# Antibody Fv variants against a DUF2507 domain-containing protein from Thermicanus

Target sequence: MSQSLIWFRTEVIPLFLEEYEAPLLYWIGKEIAKREKLNDFISLRLYFEKKGLGRLSIKKKEKDHILLLLHDSPTSSASAASVGTFSLECGLVTYAMEELFQQKGEGSVHWTDTQSESPSLEIKVAFLK

Starting Fv, numbered sequentially along each chain: VH: EVQLVESGGGLVQPGGSLRLSCAASGFTLSHDAMSWVRQAPGKGLEWVSVIDLADDTDYADSVKGRFTISRHNSKNTLYLQMNSLRAEDTAVYYCARDEGPFDVWGQGTTVTVSS VL: DIVMTQSPSFLSASVGDRVTITCRASQGINKNRAWYQQKPGKAPKLLIYATSRLFSGVPSRFSGSGSGTEFTLTISSLQPEDFATYYCQQGFLGTPVTFGQGTKLEIK

Predicted starting complex, target first:
């Protein structure tokens, strides 16, 4: 039961960080992934499982980007959750994909449109140059 | 326990057709990309086909146009439809979970194409 | 297409030896490089992924390294169960996957 953790992530952190929530969480996510040496998909998926962040899948790999889905995130069901809330996960994913493909990228998060399934997030890493 | 079990192999004549099945247990097949890999007798491994979560597919040139990968998510089963079979398609066919590397493999099913 | 060339194709060695198998790609590849072990009549097993990461349950005597177009599998002290055929692999979802031709490791 991580109700207090969900509350902290969705209500406390946004009040504290305001407009800096997304960029700081994104940077923190990248820094954590660097320290944990998350530089491939298997290591990344295992880390998400270990920390209770949800279950990652590779949705699609294109020439200039990769799409991942995040399922069963305990935070995604919270009514206060927003795209900015998941900048931490986005940073973690972005770093790992940059290392795997040896190419700089930019991560973004989108809610999926599927209403008939459990809510999930799409994390896109767009590779630069 | 995560497991993949192939079936549907057998002896078939050149020009014939065969459908391979791969049943997954211990994980949800639709949550991962899936591939077929084959190995001719006494030879190395050859990637055959992949299907991703968006149901986009790709094929080795040697089988493109003749083989079709698909899956049935409610049955948790992957398929390989093989048409216009040739002697060089004779191999053990493995299904594999594609995590970048192939981390889970089935035991394989043998396809023999001969008159 | 990227051609993967393993060297050597055959290797004869004794229990306790240190062995190295090298894989070379015909052009630049990303970090998704893997090594598999296959024993006769069995499916391949993943040993090393992402060039140097040890897969779960694989003994620590196995290691991987490499950069650019060349990467290696090293077994620091051969055990009787290590006599098998080894395959390298490059490629990731959305690109064709190619394997090396294999290296058969036999007891001397």
């Amino acid at each position: 039961m991580s109700q207090s953790l969900i509350w902290f992530r969705t209500e406390v952190i946004p009040l504290f960080l305001e407009e800096y929530e997304a960029p700081l969480l994104y940077w923190i996510g990248k820094e954590i992934a660097k320290r944990e040496k998350l530089n491939d998909f298997i290591s990344l998926r295992l880390y998400f499982e270990k920390k209770g962040l949800g279950r990652l899948s590779i949705k699609k790999k294109e020439k200039d980007h990769i799409l991942l889905l995040l399922h069963d995130s305990p935070t995604s069901s919270a009514s206060a959750a927003s795209v900015g809330t998941f900048s931490l996960e986005c940073g973690l994913v972005t770093y790992a994909m940059e290392e795997l493909f040896q190419q700089k990228g930019e991560g973004s998060v989108h809610w999926t449109d599927t209403q008939s399934e459990s809510p999930s997030l799409e994390i896109k890493v767009a590779f630069l140059k | 326990e995560v497991q993949l079990v192939e079936s549907g192999g057998g002896l078939v004549q050149p020009g014939g057709s065969l459908r391979l099945s791969c049943a997954a247990s211990g994980f949800t097949l639709s949550h991962d990309a899936m591939s077929w890999v084959r190995q001719a007798p006494g030879k190395g491994l050859e990637w055959v086909s992949v299907i991703d979560l968006a149901d986009d597919t790709d094929y080795a040139d040697s089988v493109k146009g003749r083989f079709t990968i698909s899956r049935h998510n409610s049955k948790n089963t992957l398929y390989l439809q093989m048409n216009s079979l040739r002697a060089e398609d004779t191999a053990v066919y493995y299904c594999a979970r594609d995590e970048g590397p192939f981390d889970v493999w089935g035991q394989g099913t043998t396809v023999t194409v001969s008159s | 297409d990227i051609v993967m060339t393993q060297s050597p194709s055959f290797l004869s060695a004794s229990v306790g030896d240190r062995v190295t198998i090298t894989c070379r790609a015909s052009q630049g590849i990303n970090k998704n490089r893997a090594w598999y072990q296959q024993k006769p009549g069995k499916a391949p097993k993943l040993l090393i992924y992402a060039t140097s990461r040890l897969f779960s349950g694989v003994p620590s005597r196995f290691s991987g390294s490499g950069s650019g177009t060349e990467f290696t599998l090293t077994i620091s002290s051969l055990q009787p169960e290590d006599f098998a055929t080894y395959y390298c692999q490059q490629g990731f979802l959305g690109t064709p996957v190619t394997f090396g031709q294999g290296t058969k490791l036999e007891i001397k």

All structures and binding outcomes were predicted from models of the complex, not measured.

## Variant 1: VH Glu99Ser and VH Pro101Tyr

In CDR-H3, Glu99 formed a salt bridge with target Arg45, and both original residues packed against target Ile42. The swaps were predicted to be severely damaging, and the starting design remained the running best. No reliable pose emerged. Losing the charge or crowding Ile42 could have been responsible.

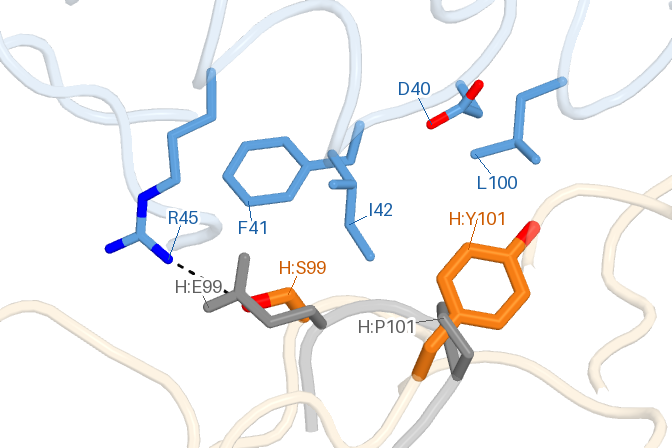
VH Glu99Ser and Pro101Tyr near target Ile42 and Arg45, with old side chains gray, new ones orange and target residues blue. Here and below, any dashes link polar atoms that lie close in one sampled model; the description keeps to bonds found in a majority of the models.

## Variant 2: VH His31Trp

His31 in CDR-H1 lay against target Arg55, hydrogen-bonding to it and, through the backbone, to target Ser57. The swap was predicted to be harmless, without displacing the running best. Tryptophan kept the backbone bond and packed against target Arg55 and His71. The hydrogen bond to Arg55 disappeared, perhaps offset by a new salt bridge from VH Asp32.

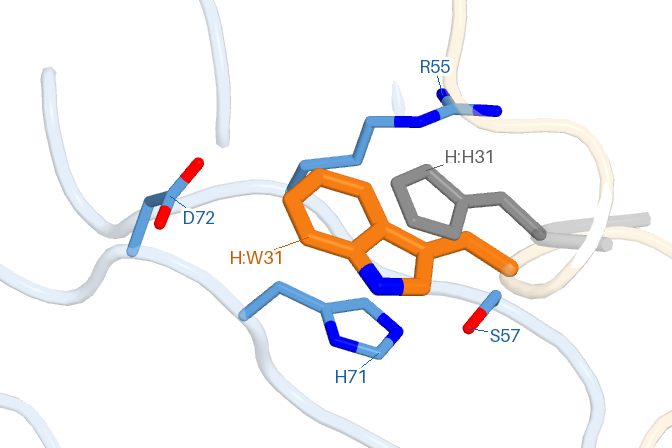
VH His31Trp beside target Arg55, Ser57 and His71.

## Variant 3: VH Glu99Asp, VL Asn32Val and VL Tyr49Gln

VH Glu99 paired with target Arg45, VL Asn32 grazed target Leu100, and the framework residue VL Tyr49 rested on target Asp40 and Ile42. By the score, this variant was far inferior and was discarded. The complex could not be modeled confidently, leaving each swap's contribution unresolved.

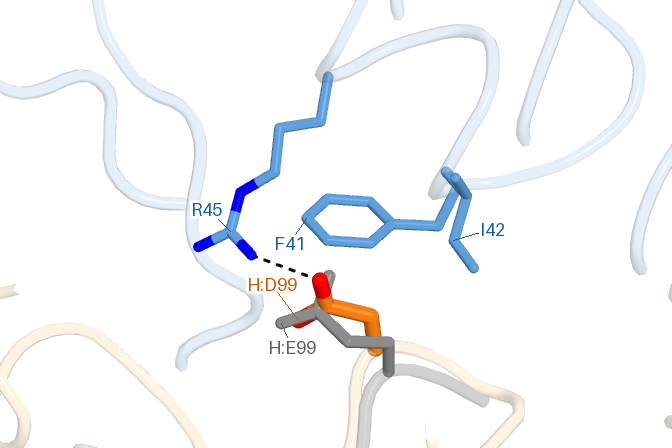
VH Glu99Asp near target Phe41, Ile42 and Arg45.

## Variant 4: VL Arg53Lys

Arg53 in CDR-L2 formed a salt bridge with target Asp40 and hydrogen bonds with target Asn39, Ser43 and the Lys37 backbone. Lysine was predicted to be advantageous, and this variant became the running best. Every interaction persisted, so the contacts did not explain the gain. The smaller cationic group may have fitted this polar loop more easily.

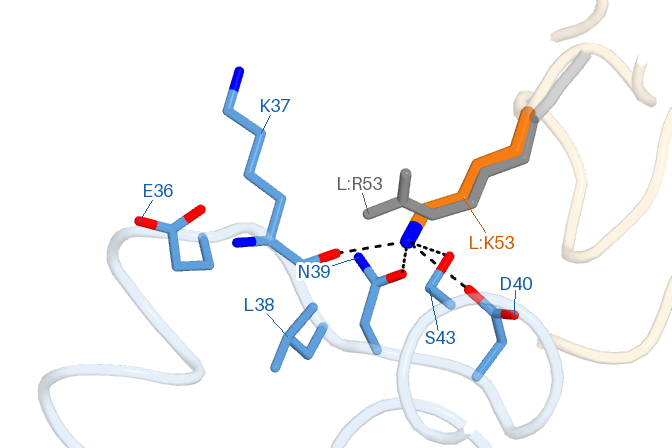
VL Arg53Lys beside target Lys37, Asn39, Asp40 and Ser43.

## Variant 5: VL Asn30Val, VL Tyr49Trp and VL Lys53Asn

Asn30 contacted target Phe101, while Lys53 held the polar network around target Asp40. Tyr49 packed against target Asp40 and Ile42 and now also hydrogen-bonded to target Ser43. The combination was predicted to be very harmful and was dropped. It gave no dependable pose. Asparagine could not preserve the salt bridge, although either accompanying swap might have mattered as much.

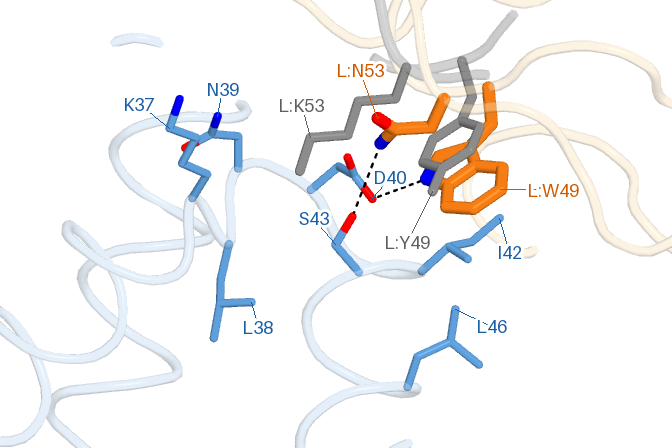
VL Tyr49Trp and Lys53Asn near target Asn39, Asp40, Ile42 and Ser43.

## Variant 6: VL Asn30Ala

Asn30 in CDR-L1 packed against target Phe101. Alanine was inferior by the score and was not retained. It only brushed target Leu100 and Phe101, and neighboring VL Lys31 lost its packing on Leu100. A methyl group was probably too short to cover this hydrophobic helix end.

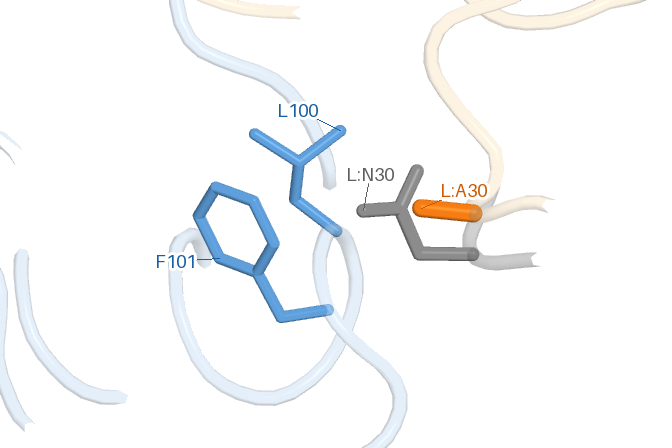
VL Asn30Ala beside target Leu100 and Phe101.

## Variant 7: VH Pro101Ser and VL Phe92Thr

VH Pro101 rested on target Ile42, while VL Phe92 in CDR-L3 nestled among target Ile58, Lys61, Ile66, Leu100 and Phe101. Together, the swaps were predicted to be highly damaging, leaving the running best unchanged. Serine scarcely reached Ile42, threonine made no lasting contact, and VL Lys31 stopped packing on Leu100. Weakening both hydrophobic patches at once was a plausible cause.

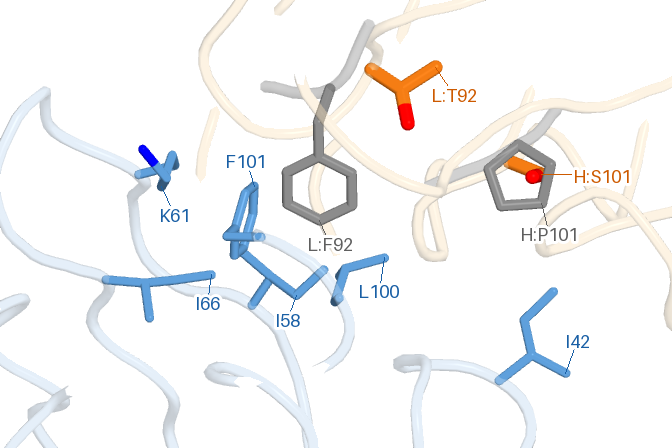
VH Pro101Ser and VL Phe92Thr with target Ile42, Ile58, Ile66, Leu100 and Phe101.

## Variant 8: VH Asp56Glu, VH Glu99Asp and VL Phe92Thr

VH Asp56 in CDR-H2 paired with target Lys60. VH Glu99 engaged target Phe41, Ile42 and Arg45, and VL Phe92 occupied its largely hydrophobic site. This set was also dropped, being far inferior by the score. Both acids kept their salt bridges, but Glu56 lay near the like-charged target Glu62, and Thr92 had no persistent partner. Lost aromatic packing may have contributed, although no swap was isolated.

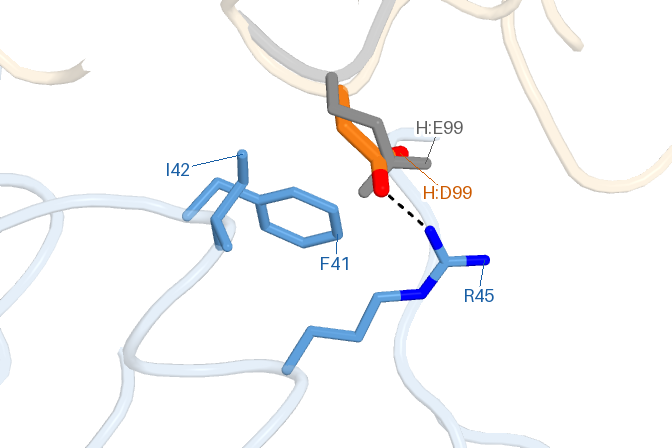
VH Glu99Asp beside target Phe41, Ile42 and Arg45.

## Variant 9: VL Asn32Leu

Asn32 in CDR-L1 packed against target Leu100 in the running best. Leucine was predicted to be strongly harmful and was not kept. It still touched Leu100, so local contacts offered little explanation. Across the interface, VH His31 lost its backbone hydrogen bond to target Ser57, suggesting that the bulkier residue may have shifted the pose.

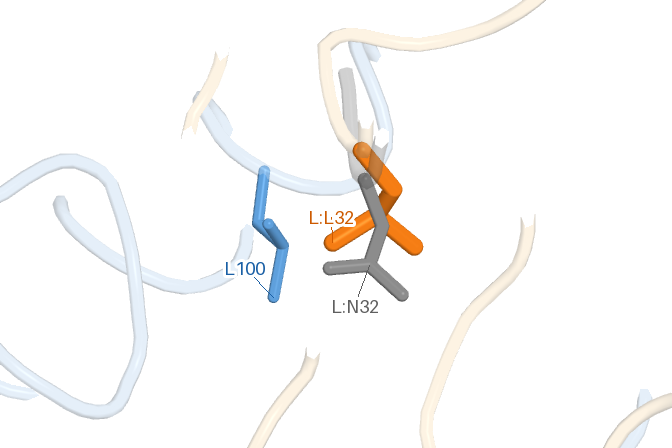
VL Asn32Leu beside target Leu100.

## Variant 10: VL Tyr49Trp

Tyr49 lay against target Asp40 and Ile42 and hydrogen-bonded to target Ser43. Even alone, this swap was predicted to be severely damaging, and tyrosine stayed. No credible pose was obtained. The larger indole, which lacks tyrosine's hydroxyl, probably fitted poorly here, and this swap could have sufficed to explain variant 5.

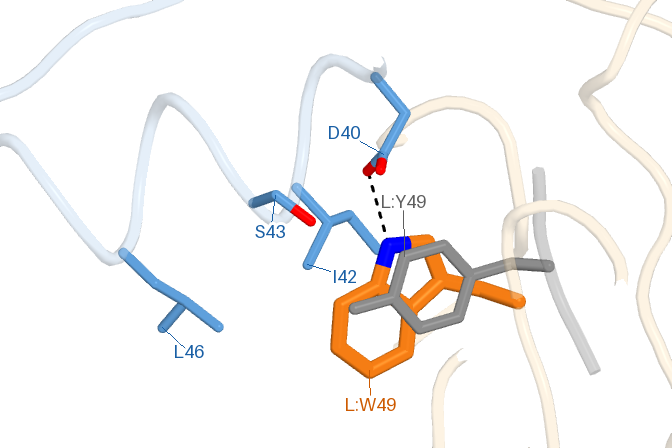
VL Tyr49Trp near target Asp40, Ile42 and Ser43.

## Variant 11: VH Leu53Gly, VH Arg97Tyr and VL Phe92Thr

VH Leu53 in CDR-H2 packed against target Ile58 and Lys59, and VH Arg97 in CDR-H3 sat near the like-charged target Arg45. VL Phe92 spanned the site between target Ile58 and Phe101. The combination was superior by the score, and all three swaps entered the running best.

Gly53 formed a backbone-to-backbone hydrogen bond with Lys59, Tyr97 made no regular target contact, and Thr92 touched only Phe101. VH Asp52 gained a salt bridge to target Lys60, while VH His31 packed against target Leu69 and His71. A closer approach to the strand and relief of repulsion may have outweighed the lost packing, but the effects could not be separated.

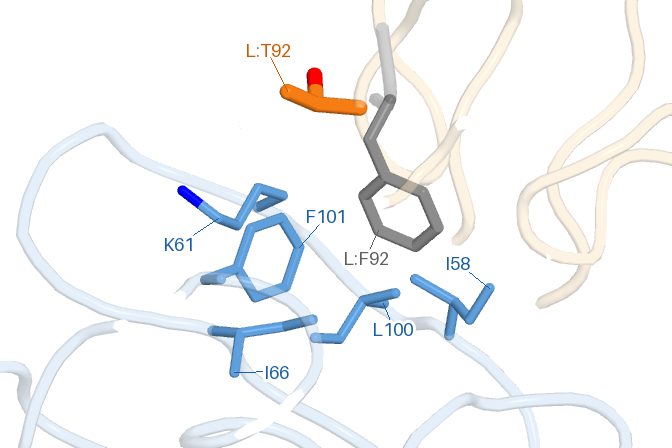
VL Phe92Thr among target Ile58, Lys61, Ile66, Leu100 and Phe101.

## Variant 12: VH Glu99Val and VL Ala50Pro

VH Glu99 packed against target Phe41, Ile42 and Arg45, forming a salt bridge with the last. VL Ala50 in CDR-L2 touched target Asp40. These swaps were predicted to be harmful and were not carried forward.

Valine retained the hydrophobic contacts but lost Arg45, which instead hydrogen-bonded to VH Tyr97. Proline kept Asp40 and reached target Leu100. Elsewhere, VL Phe55 gained packing on Ile42 as VH Asp103 lost it, and VL Asn32 left Leu100. The missing salt bridge was a likely cost, though proline may also have strained its loop.

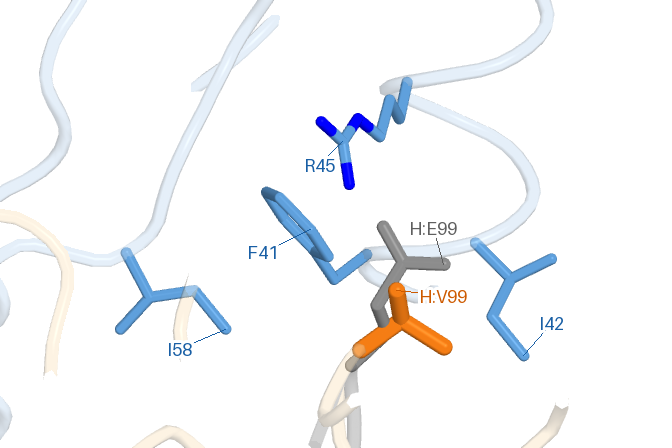
VH Glu99Val beside target Phe41, Ile42 and Arg45.

## Variant 13: VL Lys31Arg and VL Thr92Phe

Lys31 in CDR-L1 packed against target Leu100 and Gln102, with a backbone-to-backbone hydrogen bond to Leu100. Thr92 touched only target Phe101. Predicted to be helpful, the pair was adopted into the running best.

Arginine kept the Leu100 interactions, traded Gln102 for target Asn39, and added a salt bridge to target Glu99 and a hydrogen bond to its backbone. The restored phenylalanine again contacted target Ile58, Lys61, Ile66, Leu100 and Phe101. Both the farther-reaching cation and the refilled hydrophobic site plausibly contributed.

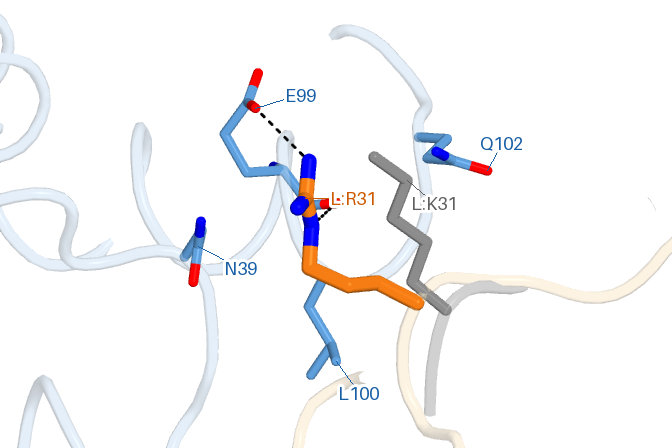
VL Lys31Arg beside target Asn39, Glu99, Leu100 and Gln102.

## Variant 14: VH Asp56Asn

Asp56 formed a salt bridge with target Lys60 while lying close to the acidic target Glu62. The neutral amide was inferior by the score, so aspartate was retained. Asparagine made only glancing contact with either residue, and VL Phe92 lost its packing on target Lys61. Attraction to Lys60 apparently mattered more than repulsion from Glu62.

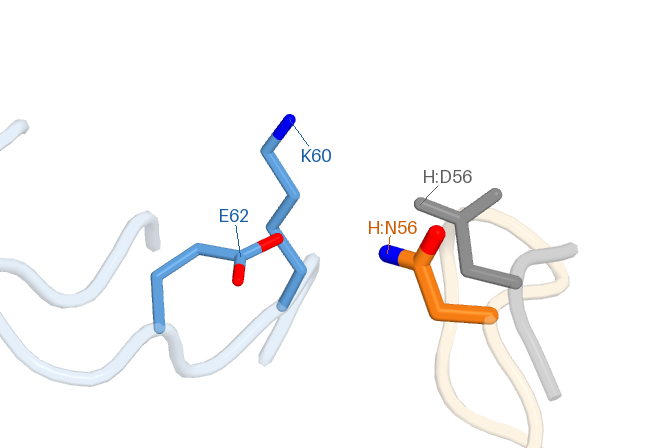
VH Asp56Asn beside target Lys60 and Glu62.

## Final design and target preferences

Variant 13 was the overall best, far superior to the start by the score and with a confidently modeled interface. It carried VH Leu53Gly, VH Arg97Tyr, VL Lys31Arg and VL Arg53Lys.

Final sequence: VH: EVQLVESGGGLVQPGGSLRLSCAASGFTLSHDAMSWVRQAPGKGLEWVSVIDGADDTDYADSVKGRFTISRHNSKNTLYLQMNSLRAEDTAVYYCAYDEGPFDVWGQGTTVTVSS VL: DIVMTQSPSFLSASVGDRVTITCRASQGINRNRAWYQQKPGKAPKLLIYATSKLFSGVPSRFSGSGSGTEFTLTISSLQPEDFATYYCQQGFLGTPVTFGQGTKLEIK

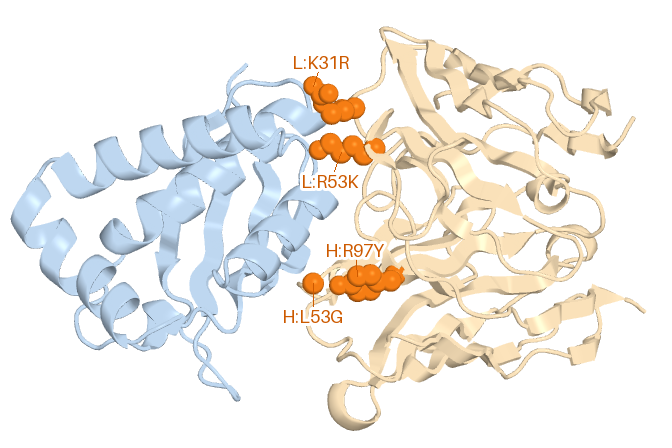
The final complex, with the target pale blue, the binder pale orange and side chains differing from the start as orange spheres.

The predictions favored complementary charges: acids at VH 56 and 99 facing target Lys60 and Arg45, lysine at VL 53 facing target Asp40, and arginine at VL 31 facing target Glu99. The preferred hydrophobic contacts came from VL Phe92 between target Ile58 and Phe101, and from VL Tyr49 and VH Pro101 on target Ile42. Glycine at VH 53 and an uncharged VH 97 also appeared favorable, although these, like several other preferences, rested on combined swaps.

Single swaps argued against tryptophan at VL 49, leucine at VL 32, alanine at VL 30 and neutralizing VH 56, whereas tryptophan at VH 31 was predicted to be tolerated.